How do you grip a surface dominated by tyrosines? Their rings are broad and greasy, but each ends in a polar hydroxyl, and here they lie on helices among glutamines and negatively charged glutamates. This site belongs to the Ltp-like HTH region domain-containing protein of Actinomycetes, a putative host cell surface-exposed lipoprotein. The binder is a 120-residue nanobody.

Target sequence: MADPSVQLTGVVTSIEEHSEPNVHALSGPMVPLEPALTASQRNAVRTAKGYLDYTAFSRQGLIQQLAYEGFSTADATFAVDSITVDWNAQAAKAAKAYLDYSGFSRSGLIGQLEYEGYTPAQAAYGATAAGL

Starting nanobody: EVQLLESGGGEVQPGGSLRLSCAASGFIFSTFQMSWYRQAPGKQREWVSVIKLLGKTKYAESVKGRFTISRDNAKNTLYLQMSSLRAEDTAVYYCAKPPKRFGSGDVDYWGQGTLVTVKP

Structure prediction before any mutation:
């Protein structure tokens, strides 16, 4: 399951800040540190970034895609929420791709974006940004 | 009007090879995980393989090491390279599209299928 090479490189692309309830500075380092990410969490973040580089996702869609890859829902949710993503921009990117492919009414495009997990506000934003 | 059109089926001797193609239209092909299924005579349709957006693949145990799924996003085409074919691989092979761009084991659309017959 774990990929040692991904584990080694995940830190560069990881979100630097995260606090865990189970973590404390019992043997703490001299420098204040955020709790270390697990190998699964690092891999999930790397995978999420790879998907976002490939195509637009809604927040919920990206979480579901990571679960499809075999990550737990908790790790997938953690990974997606640890990355700074403009979900309105994602909706706009998706909307433009749909309009470049075929025509849509505004309500049809909004419906398609909501089907893909964008919130109603994000879907409306995306349709407007794409020119509808 | 999603369309999935399989081709490449035929008769082949045991140990032989075939390459199946599925021409896809009516959706943004490159943004969907795509799958192959098959249905042998008298049996339920079964999953064969999936290729995910970033190129990762998974296979049913019965075909691992013998079948390779691939895709050409520029041509909107899904492929299944089959080698070391056995009589048990005789089936109608179906291209399958999920309902959403992101992961699901569900199938939204099926192609018409292409028959593969491995002669005894």
């Amino acid at each position: 399951m774990a990929d040692p090479s991904v584990q080694l490189t995940g830190v560069v692309t990881s979100i630097e800040e995260h606090s865990e309830p189970n973590v404390h500075a019992l043997s703490g380092p001299m420098v204040p540190l955020e709790p270390a990410l697990t190998a699964s969490q690092r891999n999930a973040v790397r995978t999420a970034k790879g998907y976002l580089d490939y195509t637009a996702f809604s927040r919920q869609g990206l979480i579901q895609q990571l679960a499809y890859e075999g990550f737990s829902t908790a790790d997938a949710t953690f990974a997606v929420d640890s990355i700074t993503v403009d979900w309105n921009a994602q909706a706009a990117k998706a909307a433009k791709a749909y309009l470049d492919y075929s025509g849509f009414s505004r309500s049809g495009l909004i419906g398609q974006l909501e089907y893909e997990g964008y919130t109603p506000a994000q879907a409306a934003y995306g349709a407007t940004a794409a020119g509808l | 009007e999603v369309q999935l059109l399989e081709s490449g089926g035929g008769e082949v001797q045991p140990g032989g090879s075939l390459r199946l193609s599925c021409a896809a239209s009516g959706f943004i092909f490159s943004t969907f995980q795509m799958s192959w299924y098959r249905q042998a005579p008298g049996k339920q349709r079964e999953w064969v393989s999936v290729i995910k957006l970033l190129g990762k693949t998974k296979y049913a145990e019965s075909v691992k090491g013998r079948f390779t799924i691939s895709r050409d996003n520029a041509k909107n085409t899904l492929y299944l390279q089959m080698s070391s074919l056995r009589a048990e691989d005789t089936a109608v092979y179906y291209c399958a599209k999920p309902p959403k761009r992101f992961g699901s084991g569900d199938v939204d659309y099926w192609g018409q299928g292409t028959l593969v017959t491995v002669k005894p």

All structures and binding effects here are computed, and would need experiments to confirm them. Numbering runs sequentially along each chain rather than following an antibody scheme, and residues are the binder's unless marked as the target's. Each round modifies the current lead, initially the starting nanobody, whose binding loops are CDR1, CDR2 and CDR3.

## Round 1: Lys52 and Gly103

The binder bearing Lys52Arg/Gly103Pro is predicted to stick far worse than the current lead. In CDR2, arginine keeps lysine's contact with target Tyr68 and its salt bridge to target Glu69. In CDR3, proline trades glycine's backbone hydrogen bond to target Gln65 for contact with target Tyr68. Its rigid ring may restrict the loop.

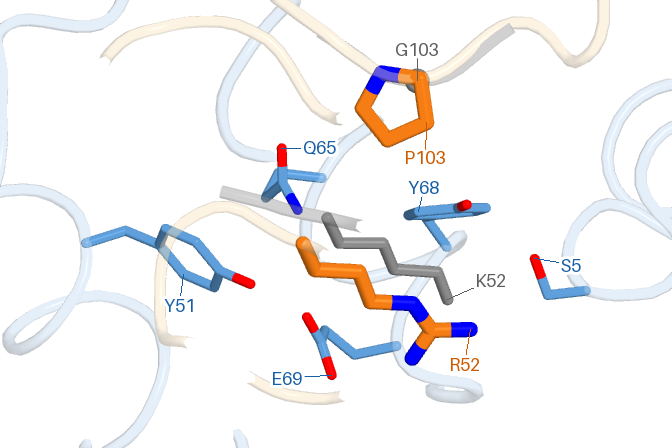
Lys52Arg/Gly103Pro, with old side chains gray, new ones orange, and target residues including Gln65, Tyr68 and Glu69 blue. Throughout, dashed lines are the polar contacts of just the one model drawn; the discussion ignores those that don't recur across predictions.

## Round 2: Leu54 and Phe102

Under Leu54Ile/Phe102Trp, the modelled interface becomes weaker. Isoleucine in CDR2 still meets target Tyr51 and Tyr54 but loses target Gly50. Tryptophan in CDR3 gives up phenylalanine's packing against target Phe57 and Glu116, suggesting that the larger ring fits less snugly.

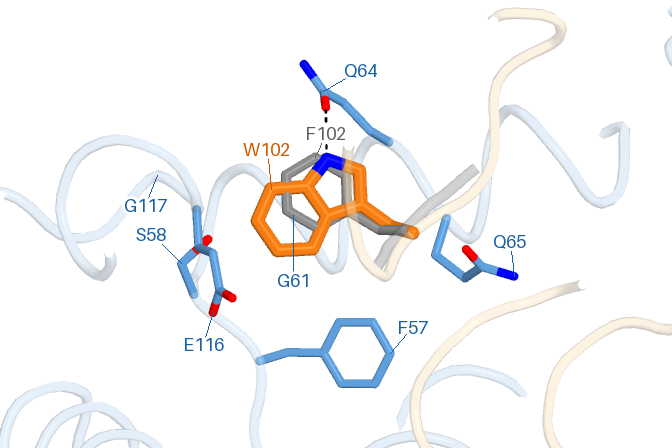
Phe102Trp beside target Phe57, Gly61, Gln64, Gln65 and Glu116.

## Round 3: Phe27 and Leu53

For Phe27Val/Leu53Lys, the computed verdict is strongly unfavorable, and no reliable binding arrangement emerges. In the lead, the backbone of CDR1's Phe27 bonds to target Tyr101, while Leu53 rests against target Tyr51 and Tyr54. Burying a charge among those rings could be costly.

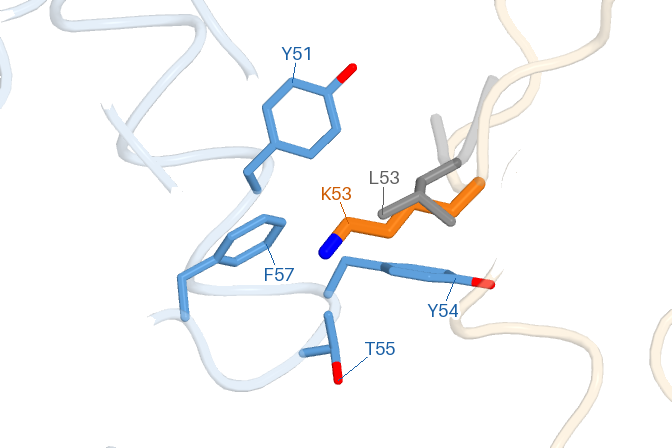
Leu53Lys overlaid on the earlier pose, near target Tyr51, Tyr54 and Phe57.

## Round 4: Lys52 and Gly103 again

Lys52Arg/Gly103Thr versus the current lead: much weaker, by prediction. Arginine again preserves lysine's contacts. Threonine loses the backbone bond to target Gln65 and finds no lasting partner, although neighboring Ser104 gains a hydrogen bond to target Tyr68. A branched side chain may not suit the shape glycine allows.

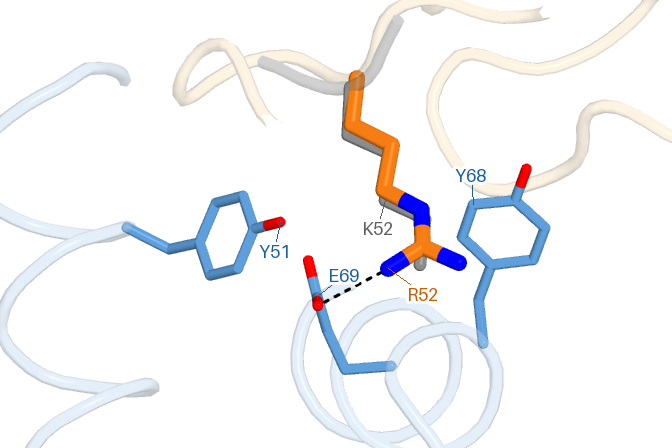
Lys52Arg with target Tyr51, Tyr68 and Glu69.

## Round 5: Val50 and Gly103

With Val50Ile/Gly103Leu, the complex is expected to form far less readily. Position 50 in CDR2 loses its faint touch on target Tyr68, and Leu103 merely grazes target Gln64. The binder shifts, breaking Arg101's salt bridge to target Glu116. Bulk at 103 is a plausible cause.

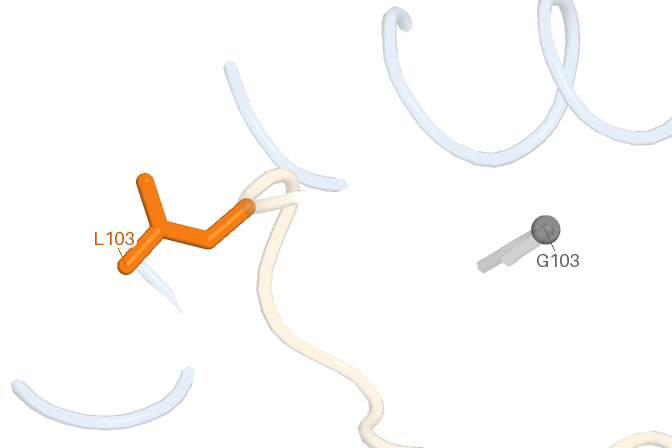
Gly103Leu, with the old binder overlaid on the new pose.

## Round 6: Gly26 and Thr31

The binder carrying Gly26Tyr/Thr31Ala is predicted to hold on far less well than the lead. These CDR1 swaps remove Gly26's backbone bond to target Tyr101 and Thr31's light contact with target Thr55, adding nothing lasting. Such modest changes do not fully explain the drop.

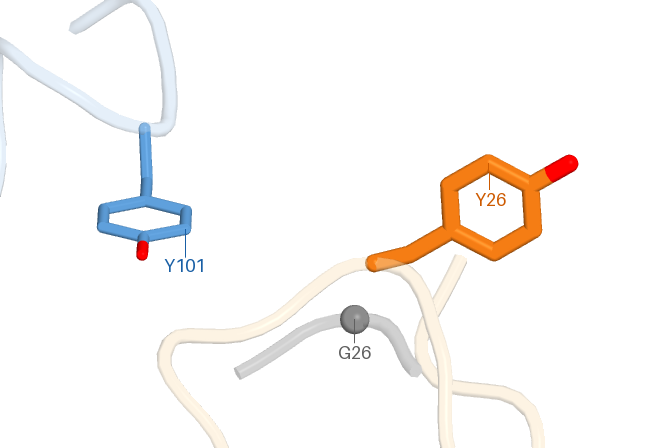
Gly26Tyr near target Tyr101.

## Round 7: Ile28 and Pro98

Under Ile28Leu/Pro98Ser, the computed interface becomes much weaker, with no dependable placement of the binder. Ile28 in CDR1 had nestled against target Ala97, Tyr98 and Tyr101, a fit that may depend on its branching. Pro98 has no stable target contact but might brace CDR3.

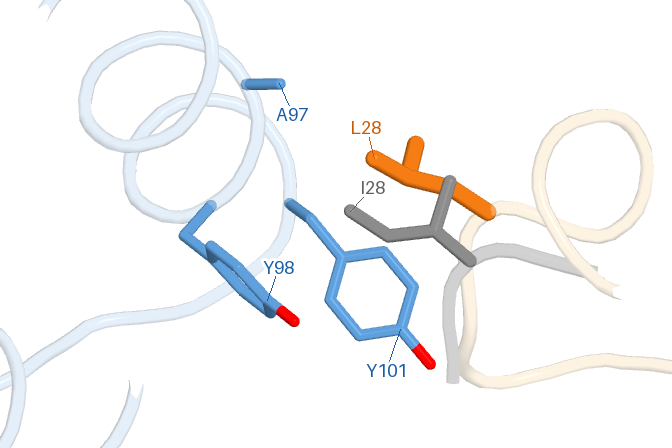
Ile28Leu beside target Ala97, Tyr98 and Tyr101.

## Round 8: Gln33 and Phe102

Looking at Gln33Leu/Phe102Trp, the predicted verdict is heavily unfavorable, and the binding geometry is uncertain. Gln33 in CDR1 had touched target Tyr68 and hydrogen-bonded to target Gln65. Leucine's side chain cannot make that bond, and tryptophan may again fit poorly at 102.

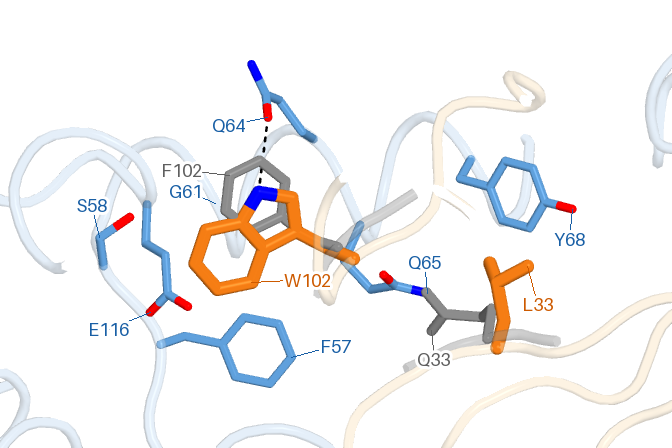
Gln33Leu/Phe102Trp with target Phe57, Gln65, Tyr68 and Glu116.

## Round 9: Pro99 and Lys100

Pro99Arg/Lys100Ser versus the current lead: stronger in the model. In CDR3, Pro99's backbone bond to target Tyr115 gives way to Arg99 lying against that ring and bonding through its backbone to target Gln112. Ser100 keeps lysine's contact with target Tyr115, and Arg101 adds a backbone bond to target Glu116.

Removing proline may let the loop settle along this helix, outweighing the bonds that Gly26 and Phe27 lose to target Tyr101. Both swaps are carried forward.

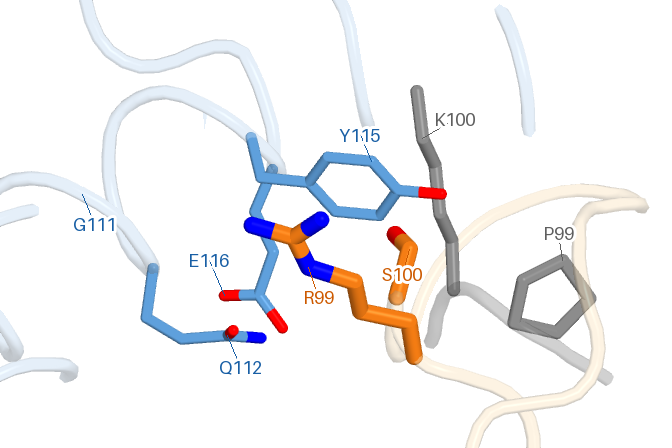
Pro99Arg/Lys100Ser beside target Gly111, Gln112, Tyr115 and Glu116.

## Round 10: Leu54 and Ser100

If the binder takes on Leu54Ile/Ser100Phe, its complex is predicted to form far less readily. Leu54 had leaned on target Tyr51 and Tyr54, and Ser100 on target Tyr115. Phenylalanine might crowd the latter spot, but there is no trustworthy structure to check.

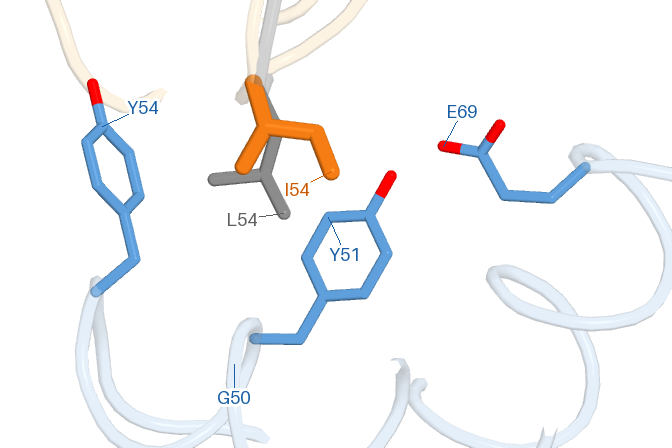
Leu54Ile overlaid on the earlier pose, near target Gly50, Tyr51 and Tyr54.

## Round 11: Ser30 and Ser104

The binder bearing Ser30Ile/Ser104Trp is expected to stick much worse than the lead, and cannot be placed convincingly. Ser30 in CDR1 had made a backbone bond to target Tyr54, while Ser104 in CDR3 sat against target Tyr68. Either position may lack room for a bulky hydrophobic group.

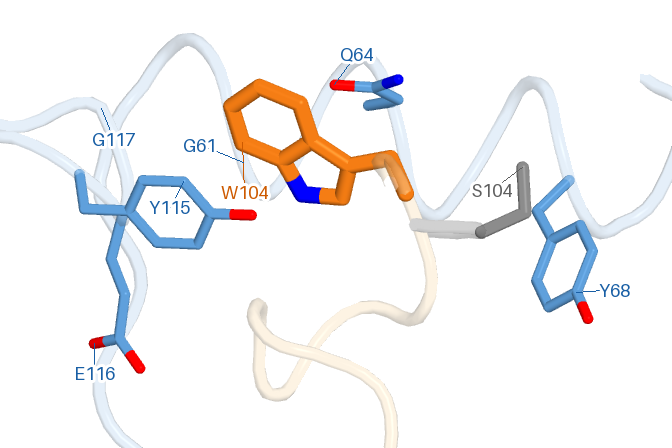
Ser104Trp with target Gln64, Tyr68 and Tyr115.

## Round 12: Gln33 and Asp106

Under Gln33Ser/Asp106Asn, the modelled interface weakens sharply. Serine, probably too short, loses the hydrogen bond to target Gln65 and only brushes target Tyr68. In CDR3, asparagine drops aspartate's bond to target Tyr115. The binder moves, regaining CDR1 bonds to target Tyr101 but separating Arg99 from target Gln112.

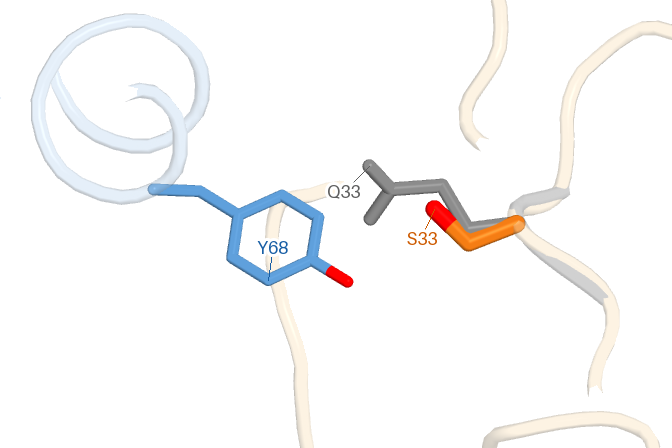
Gln33Ser near target Tyr68, with the old binder overlaid on the new pose.

## Round 13: Lys52 and Ser104

For Lys52Arg/Ser104Gly, the computed verdict is favorable. Arginine stays against target Tyr68 but lacks lysine's bond to that residue's backbone and its salt bridge to target Glu69. Glycine only skims target Gln64 and Tyr68.

The gains lie elsewhere: Phe32 meets target Tyr98, Leu53 reaches target Phe57, and Arg101 bonds to the backbone of target Ala56. Meanwhile, Gln33 and Gly103 lose their bonds to target Gln65. Glycine may let CDR3 resettle, though neither swap is tested alone. Both join the lead.

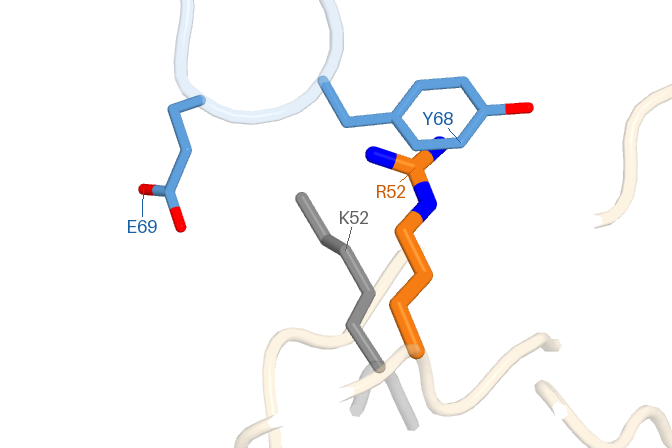
Lys52Arg beside target Tyr68 and Glu69.

## Round 14: Arg99 and Ser100

With Arg99Tyr/Ser100Asn, the complex is expected to form much less readily, and its geometry is unresolved. In the lead, both positions touch target Tyr115, and Arg99 bonds to target Gln112 through backbone and side chain. A stiff tyrosine may be unable to copy that reach.

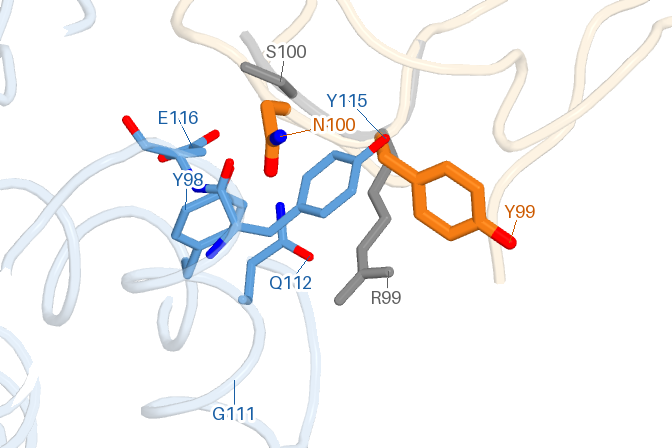
Arg99Tyr/Ser100Asn overlaid on the earlier pose, near target Gln112, Tyr115 and Glu116.

## Round 15: Arg101 and Phe102

Arg101Met/Phe102Trp versus the current lead: far weaker, by prediction. Methionine packs against target Tyr98 and Glu116 but, being neutral, forfeits the salt bridge. Arginine's hydrogen bonds to target Ala56 and Tyr118 also vanish. Tryptophan still meets target Phe57 and Gly61, yet loses target Glu116 and the backbone bonds to target Gln65 and Tyr68.

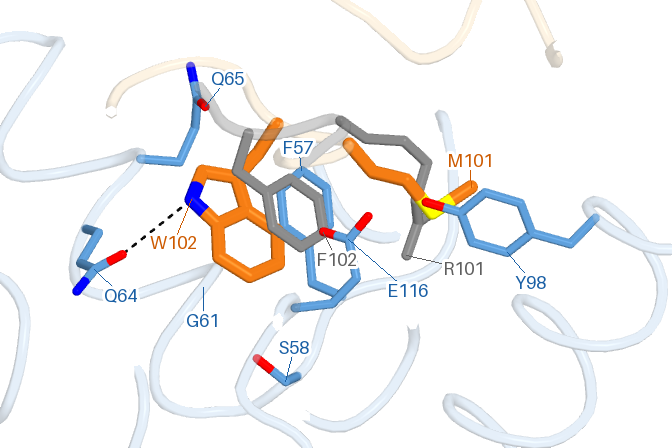
Arg101Met/Phe102Trp among target Phe57, Gly61, Tyr98 and Glu116.

## Round 16: Phe27 and Phe32

The binder bearing Phe27Met/Phe32Val is predicted to stick worse than the lead. Position 27 just grazes target Tyr101 either way. Valine loses Phe32's contact with target Tyr98, so the missing ring at 32 looks the likelier cause.

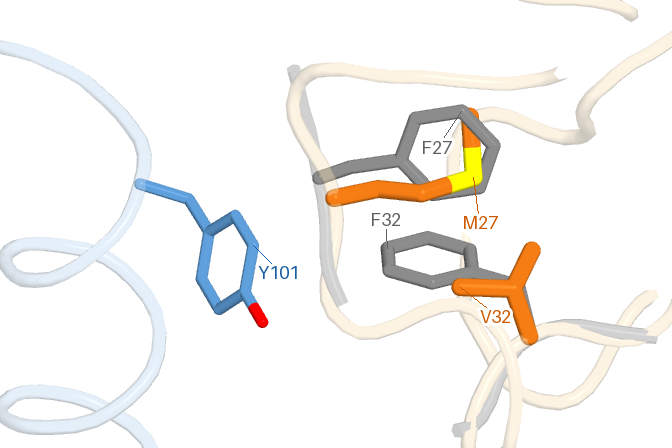
Phe27Met/Phe32Val near target Tyr101, with the old binder overlaid on the new pose.

## Round 17: Ile28 and Arg101

Under Ile28Asp/Arg101Ile, the computed interface becomes weaker. Aspartate keeps contact with target Tyr101 but loses the nonpolar target Ala97. Ile101 touches target Phe57 and retains the backbone bond to target Glu116, but none of arginine's polar side-chain interactions. A new salt bridge from Arg52 to target Glu69 may soften the loss.

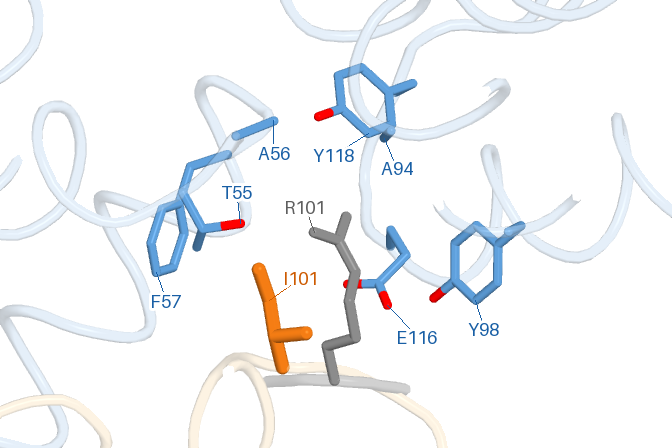
Arg101Ile with target Ala56, Phe57, Glu116 and Tyr118.

## What this target wants

The best design comes from round 13 and carries Lys52Arg/Pro99Arg/Lys100Ser/Ser104Gly. It is predicted to bind far better than the starting nanobody, with a confidently modelled interface.

Final sequence: EVQLLESGGGEVQPGGSLRLSCAASGFIFSTFQMSWYRQAPGKQREWVSVIRLLGKTKYAESVKGRFTISRDNAKNTLYLQMSSLRAEDTAVYYCAKPRSRFGGGDVDYWGQGTLVTVKP

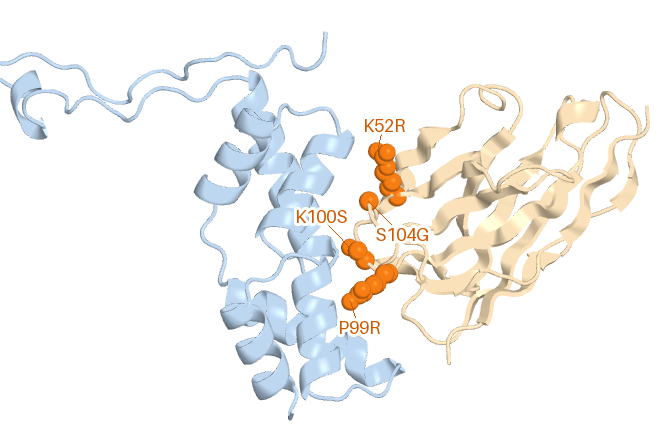
The final complex, with the target pale blue, the binder pale orange and side chains that differ from the start as orange spheres.

The predictions favor an interface centered on CDR3. Arginine at 101 pairs its charge with target Glu116 and bonds to target Ala56 and Tyr118. Phenylalanine at 102 fits against target Phe57 and Gly61. Arginine at 99 and serine at 100 cover target Gln112 and Tyr115, aided by Asp106, while glycines at 103 and 104 probably let the loop turn.

Around this core, the models favor side chains that cover the target's tyrosines: Ile28 on target Tyr101, Phe32 on target Tyr98, Leu53 and Leu54 around target Tyr51, and the long Arg52 on target Tyr68.

Because swaps come in pairs, lessons about single positions remain inferences. Still, the predictions argue against tryptophan at 102, a neutral residue at 101, replacing glycine at 103, large aromatics at 99, 100 or 104, and charges at the hydrophobic positions 28 and 53.